# Nanobody design review: probable enoyl-CoA hydratase EchA17

Target sequence: MTAAAPAAVIERRGAIALITLNRPDVLNAVNSELSMAVGTALQEFNNDPDLRVAVITGAGRAFCAGADLRALAAGERIHAEGHDEWGFAGLVKHFVDKPVIAAVNGFALGGGTEILLACDLAVIAEDTKLGLPEVKRGLAAAAGGLLRLPRQIPLKLALEVALTGEPIDAATAARWGLVNRVAPADQVVEVALELARKIAANAPLAVHASKRVVHRASNFGSDWSDELWEMNADELRTVFRSEDAKEGPRAFAEKRAPRWQGR

Starting nanobody, numbered sequentially along the chain: QVQLQESGGGLVQAGGSLRLSCAASGRNFSIVADGWYRQAPGKERELVATIRSGGGTSYADSVRGRFTIARDNAKNTVYLQMNSLNPEDTAVYYCNAITLDERLGIYEQYWGQGTQVTVSS

Computed backbone of the complex, before any changes:
């Protein structure tokens, strides 16, 4: 195999960006080239007014096997050159306003699980395991796993995963609410695209603001605090003043499908 | 560690069939996926077929409907049945296994030495 192919590929599926991790010979392990390609693809996706939702998946048999251990052993950096702010895989610290769905088609332990945790929604192959095995190697999950897991599942379950390094299966991940759908591996991308189409059919400004509010609400200790409700009002002000906020009720009254303009 | 040995390659006329075998041996391994790759002269190696430990299969578009991957768990052997062969299928075929090292939580890949398949017109 040659190194001529790009480390990640972006394709359009209507209003959906399909981003494919493309180092299948190394199970899509993250090096600096992959981090740059993904981070650039996310930036382009978020800036393109015709794209509404991204789906991230892996080429071949893996989603992502984590950090490229060979690159690390060689002393190479794995973050994108000049973009330390994007974090691991150009993604885990790279907030975008538009929704991002993980289509976890295969192997995803370690950094692969951390990429899933950084996405807004997840669809997982029925035979895939998730986990943070870094403690078994004398290491720790440094790409957000320890930060995000206890926000997405109950604390004792998060600690069990992080401290034992033992994986969980797809059925367990679904039962704990860590993923939205489980599917056969060859259907994971299509199931993710179907979720993406449901989101893309909605008003873009409302979707973006809803994502921001949902994520930022956890910055506050109480859902009754005045500060939280001021944040909510501030984030939603543009939505309620948008042309789309007028279009939705108008289309309903006129018994037609709404036409969203993103403004 | 896992060692993979391919067999079953050779010369076949167009329209013919071959069955490749890949036997896995070694200690302390749990195979989570098997695959067949091929590499024609001057081309990149491509994934042709894969089978997961749970039985799920996937095929490259170029071979879908003509090739079948199957696994015999008792023999630790994976097969590639190749039907309706054409000259474009001429390549070195490599088997590949992915294991999960449960001690370290690391996926590892192992490759066979390759077996030549030549399809004459």
């Amino acid at each position: 195999m040659t190194a001529a192919a790009p480390a990640a590929v972006i394709e359009r599926r209507g209003a959906i960006a399909l981003i494919t991790l493309n180092r299948p010979d190394v199970l899509n392990a993250v090096n600096s080239e992959l981090s740059m390609a993904v981070g650039t693809a996310l930036q382009e996706f978020n800036n393109d007014p015709d794209l509404r939702v991204a789906v991230i998946t892996g080429a071949g048999r893996a989603f992502c096997a984590g950090a490229d251990l060979r690159a690390l052993a060689a002393g190479e950096r794995i973050h994108a050159e000049g973009h330390d702010e994007w974090g691991f895989a150009g993604l885990v610290k790279h907030f975008v306003d538009k929704p991002v769905i993980a289509a976890v088609n295969g192997f995803a332990l370690g950094g692969g699980t951390e990429i899933l945790l950084a996405c807004d929604l997840a669809v997982i192959a029925e035979d895939t395991k998730l986990g943070l095995p870094e403690v078994k190697r004398g290491l720790a999950a440094a790409a957000g796993g320890l930060l995000r897991l206890p926000r997405q599942i109950p604390l004792k379950l998060a600690l069990e995963v992080a401290l034992t390094g033992e994986p969980i299966d797809a059925a367990t991940a679904a039962r704990w609410g860590l993923v939205n759908r489980v599917a056969p591996a060859d259907q994971v991308v299509e199931v993710a695209l179907e979720l993406a189409r449901k989101i893309a059919a909605n008003a873009p400004l409302a979707v973006h603001a809803s994502k921001r509010v949902v994520h930022r609400a956890s910055n506050f200790g109480s859902d009754w605090s005045d500060e939280l409700w001021e944040m909510n009002a501030d984030e939603l002000r543009t939505v309620f003043r948008s042309e789309d906020a007028k279009e939705g009720p108008r289309a309903f009254a006129e018994k037609r499908a709404p036409r969203w303009q993103g403004r | 560690q896992v060692q993979l040995q391919e067999s079953g390659g050779g010369l076949v006329q167009a329209g013919g069939s071959l069955r490749l075998s890949c036997a896995a041996s070694g200690r302390n391994f749990s195979i989570v996926a098997d695959g067949w790759y091929r590499q024609a002269p001057g081309k990149e190696r491509e994934l042709v077929a894969t089978i997961r430990s749970g039985g799920g299969t996937s095929y490259a578009d170029s071979v879908r409907g003509r090739f079948t991957i199957a696994r015999d768990n008792a023999k630790n052997t994976v097969y590639l049945q190749m039907n309706s062969l054409n000259p474009e299928d001429t390549a070195v075929y490599y088997c590949n296994a992915i294991t999960l090292d449960e001690r370290l939580g690391i996926y590892e890949q192992y490759w066979g030495q390759g077996t030549q398949v030549t399809v004459s017109s």

All structures here, and all verdicts on whether a change helps binding, are computed rather than measured.

## The CDR3 tip and CDR2

L104T+G105K is predicted to improve binding over the starting design. Both positions keep their backbone hydrogen bonds to target R137, and the lysine adds a side chain that lies against target P133, K136 and P167. That added surface plausibly helps, though neither change is tested alone. Elsewhere, binder E108 gains a salt bridge to target R70, and binder E102 loses its backbone bond to target K136. This mutant becomes the reference, the best design so far and the base for further changes.

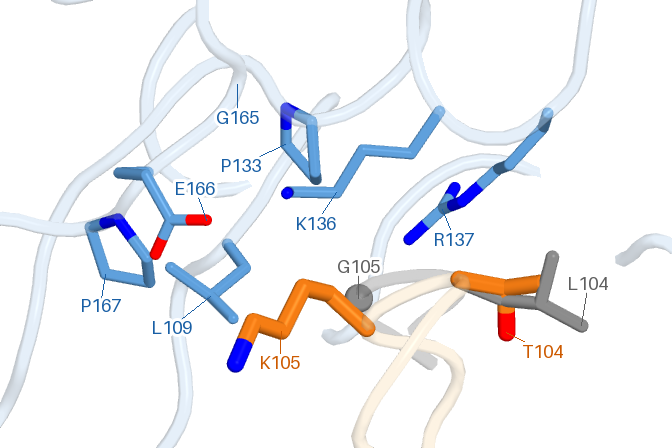
L104T+G105K near target P133, K136, R137 and P167, with old side chains gray, new ones orange and target residues blue. In every panel, a dashed line is a polar contact in that particular model; the description keeps to bonds found in a majority of the models.

The R52Y+K105E mutant, built from the reference, is the weaker predicted binder. In CDR2, tyrosine gives up the arginine's salt bridge to target D127 and hydrogen bond to the target N105 backbone, while gaining contact with target R61 and F107. The glutamate pairs with target K136 but sits near the like charge of target E166. Either the lost bridge or the repulsion could be responsible, and both changes are dropped.

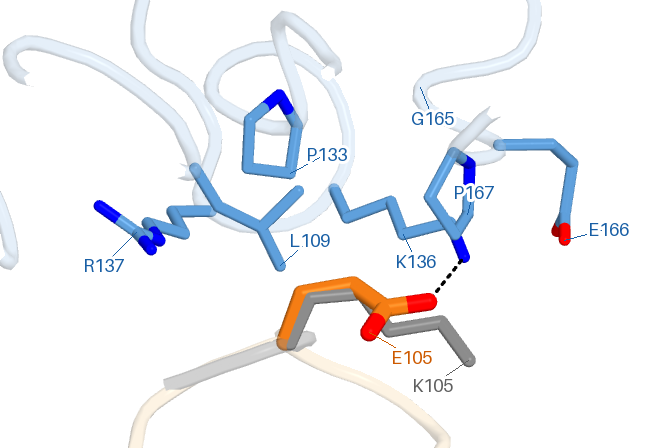
K105E beside target P133, K136, R137 and E166.

Against the target, the T50K form is predicted to perform worse than the reference. Threonine rests against target R61, whereas lysine hardly reaches it. Binder Q109 also loses its hydrogen bond to that arginine, and binder A33 leaves target F107. A longer, positive side chain probably fits poorly beside the arginine, and T50 stays.

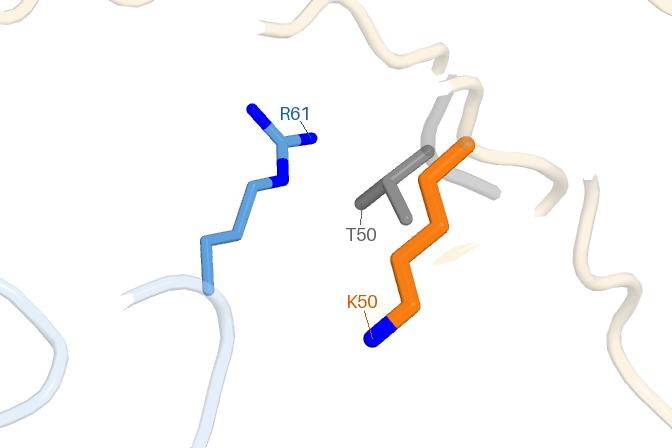
T50K beside target R61.

Here D34E+G54S+T99V raises predicted binding, and all three changes enter the reference. Serine 54 contacts and hydrogen-bonds to target D127, where glycine has no lasting contact. Binder position 34 only grazes target R61 with either acid, and position 99 has no stable partner before or after. A hydroxyl donating to the carboxylate is the likeliest explanation, although no mutant isolates it.

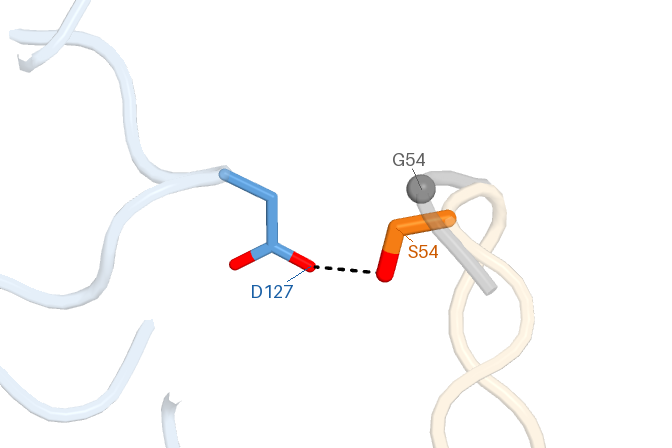
G54S beside target D127.

## CDR3 and CDR1 around target L27, F107 and R70

Y107V improves modelled binding and is carried forward. Valine keeps the tyrosine's contacts with target L27, A65 and F107 but no longer reaches target L109. Packing around target F107 shifts, with binder L100 gaining contact as V32, A33 and I98 lose it. A compact nonpolar side chain may seat the loop better on this hydrophobic patch, but the contacts alone do not explain the gain.

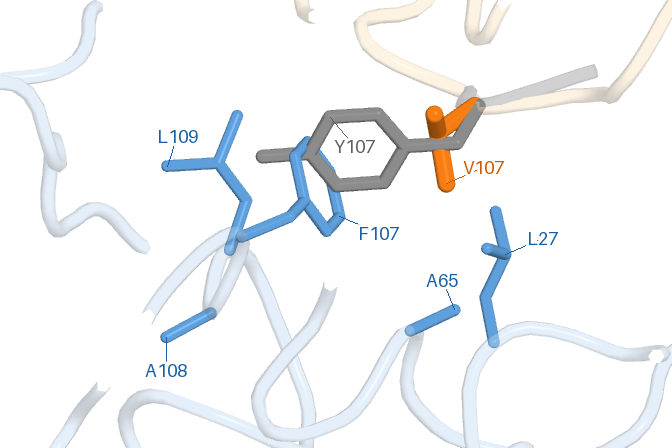
Y107V among target L27, A65, F107 and L109.

The E108D mutant is predicted to bind neither more strongly nor more weakly than the reference. Glutamate 108 only brushes target R70 in the current reference, and aspartate forms a salt bridge with it. Such a pair may repay little more than the cost of displacing water from its charges. The reference keeps E108.

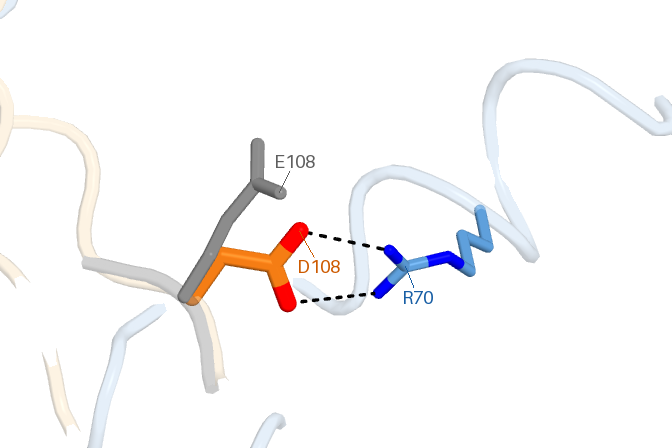
E108D beside target R70.

The K105Q+V107M+Q109R form is computed to perform far worse than the reference and is discarded. It yields no reliable bound structure, so its contacts are unknown. In the reference, all three positions meet the target, with binder Q109 hydrogen-bonding to target R61 and the D25 backbone. An arginine there might repel target R61, but the damage cannot be assigned to one change.

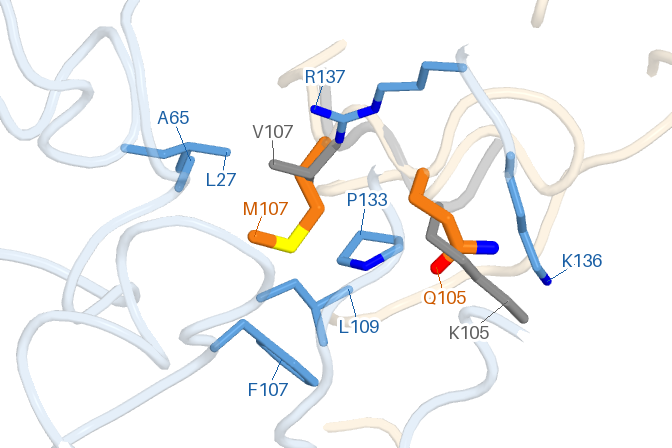
K105Q+V107M with target L27, A65, F107, P133 and K136.

V32I+A33W+L100Y sharply lowers predicted binding, again without a trustworthy placement on the target. In the reference, binder L100 lies against target F107, while binder V32 and A33 only skim target F107 and R61, respectively. All three replacements are larger, so crowding is a reasonable guess. None is kept.

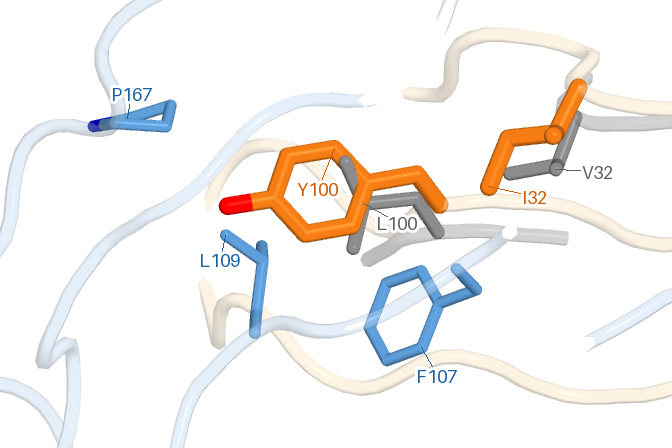
V32I+L100Y with target F107, L109 and P167.

K105I+Q109K is expected to weaken binding greatly, and the reference stands. Isoleucine keeps the backbone bond to target R137 and the contacts with target P133 and K136, but loses P167. Lysine 109 gains a salt bridge to target D25, yet forfeits the glutamine's hydrogen bonds and brings positive charge close to target R61. This echoes T50K and suggests that a cation is unwelcome there, though the isoleucine may share the cost.

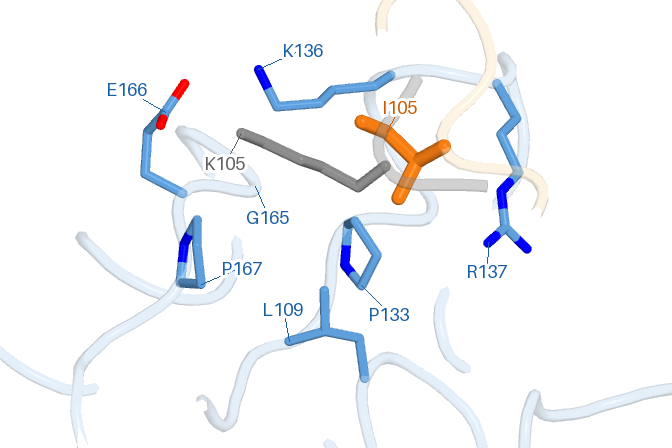
K105I near target P133, K136, R137 and P167.

Built from the reference, the V107S mutant is by far the weaker predicted binder. Serine still touches target F107 but loses the valine's contacts with target L27 and A65. A small hydroxyl group presumably covers this nonpolar patch poorly, so the advantage of valine over tyrosine is unlikely to come from smallness alone. V107 stays.

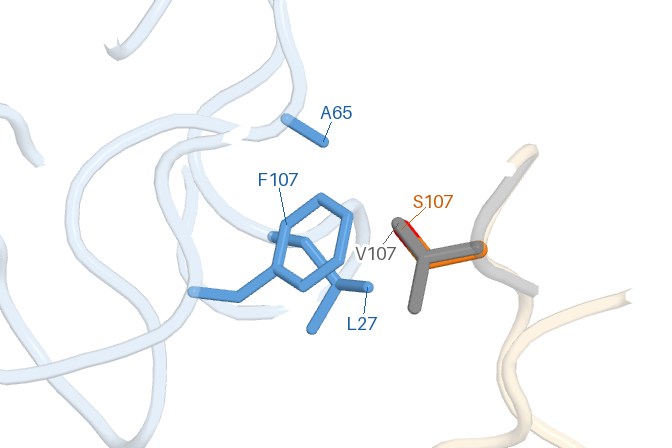
V107S among target L27, A65 and F107.

## The target D127 edge and the length of CDR3

Against the target, the R52F+L100V+T104Y form fares far worse than the reference in prediction and is set aside. No dependable complex is available to explain why. Phenylalanine cannot reproduce the arginine's bonds to target D127 and the N105 backbone, which recalls the mutant containing R52Y. Effects from binder position 100, on target F107, or position 104, bonded to target R137, cannot be excluded.

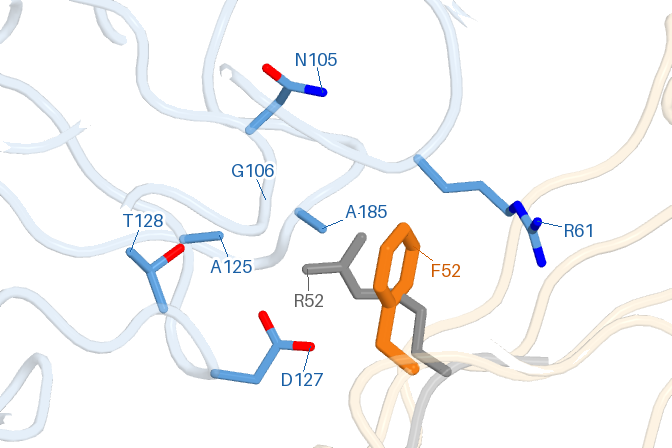
R52F with target R61, N105, D127 and A185.

Here V32M+K105P+I106E lowers computed binding steeply, and nothing is carried forward. Glutamate 106 stays against target R137 but loses the isoleucine's nonpolar partner, target L69. Proline loses target P167, and methionine finds no lasting contact. Binder L100, T104 and V107 also part from target F107, R137 and A65, respectively. The spread of losses suggests that proline's rigidity, the new charge or both unsettle the loop.

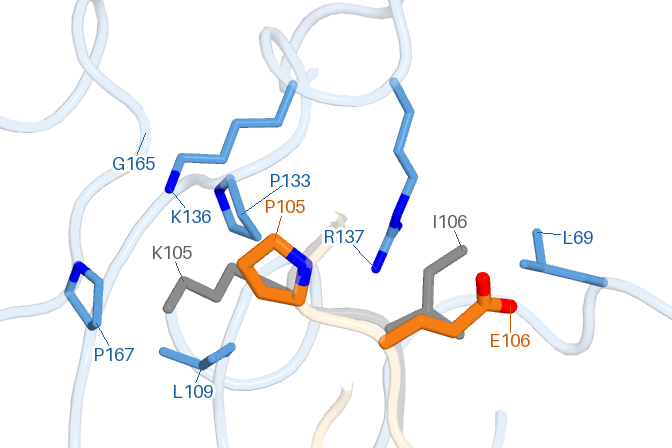
K105P+I106E near target L69, P133, K136 and R137.

R103V has essentially no effect on predicted binding. Arginine and valine alike make only glancing contact with target K136, so this side chain probably contributes little. The reference keeps R103.

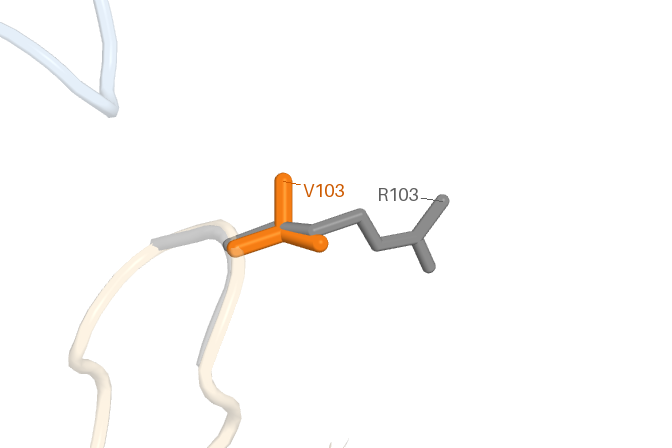
R103V, with no target residue close enough to be drawn.

The E34D+L100V+E108D mutant is a stronger predicted binder than the reference and replaces it. Aspartate 34 restores the starting residue and remains marginal to target R61. Valine 100 keeps the contact with target F107, aspartate 108 forms a salt bridge to target R70, and binder K105 gains contact with target L109. Since E108D alone is neutral, the benefit presumably needs at least one of the other changes. L100V is evidently tolerated in this setting, which points suspicion for the earlier loss toward R52F or T104Y.

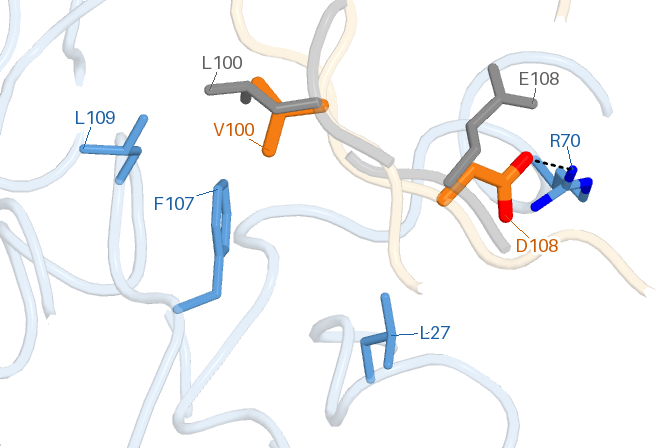
L100V+E108D with target L27, R70, F107 and L109.

The R103V+K105G+D108R form is modelled to perform worse than this reference and is not adopted. Glycine keeps the backbone bond to target R137 but sheds the lysine's contacts with target L109, P133, K136 and P167. Arginine 108 loses the salt bridge to target R70. Binder I106 also leaves target L69, although binder E102 regains its backbone bond to target K136. With R103V neutral alone, the other two changes are the likelier causes.

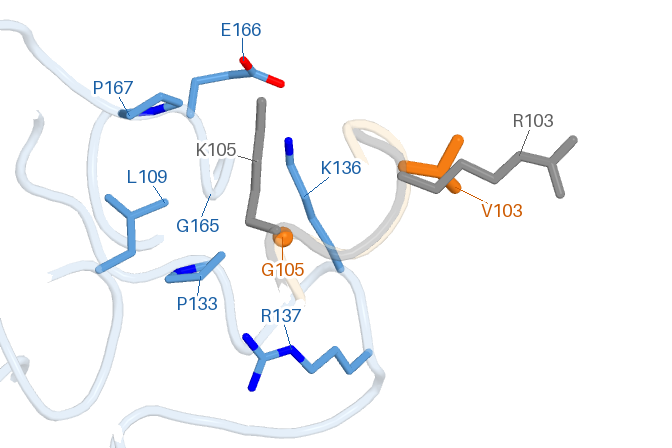
R103V+K105G with target L109, P133, K136, R137 and P167.

## The whole interface

The best design overall is the reference produced by E34D+L100V+E108D. It differs from the start by G54S+T99V+L100V+L104T+G105K+Y107V+E108D and is predicted to bind far better, with a confidently modelled interface.

Final nanobody: QVQLQESGGGLVQAGGSLRLSCAASGRNFSIVADGWYRQAPGKERELVATIRSSGGTSYADSVRGRFTIARDNAKNTVYLQMNSLNPEDTAVYYCNAIVVDERTKIVDQYWGQGTQVTVSS

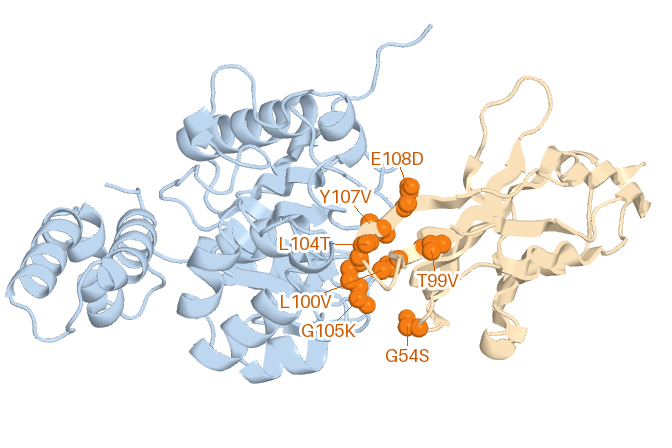
The final complex, with the target pale blue, the binder pale orange and side chains that differ from the start as orange spheres.

The predictions favor compact nonpolar side chains on the patch formed by target L27, A65 and F107. Binder position 107 offers the cleanest evidence, since valine beats both tyrosine and serine in single changes. Binder I98 and V100 extend this packing, and I106 covers target L69. At the CDR3 tip, the favored arrangement combines backbone bonds from binder positions 104 and 105 to target R137 with a lysine at 105 that reaches target P167.

Around target R61, the models favor neutral partners: hydrogen bonds from binder Y37, N96 and Q109, and packing from T50. At target D127 they favor a cation and a hydroxyl, supplied by binder R52 and S54. Binder D108 pairs with target R70 but brings no clear gain alone.

Most of these preferences rest on combined changes, and binder Y37, N96 and I98 are never varied. Within those limits, the predictions favor a binder that avoids positive charge at 50 and 109, aromatics at 52, acids at 105 and 106, a small polar residue at 107, and added bulk at 32, 33 and 100 together.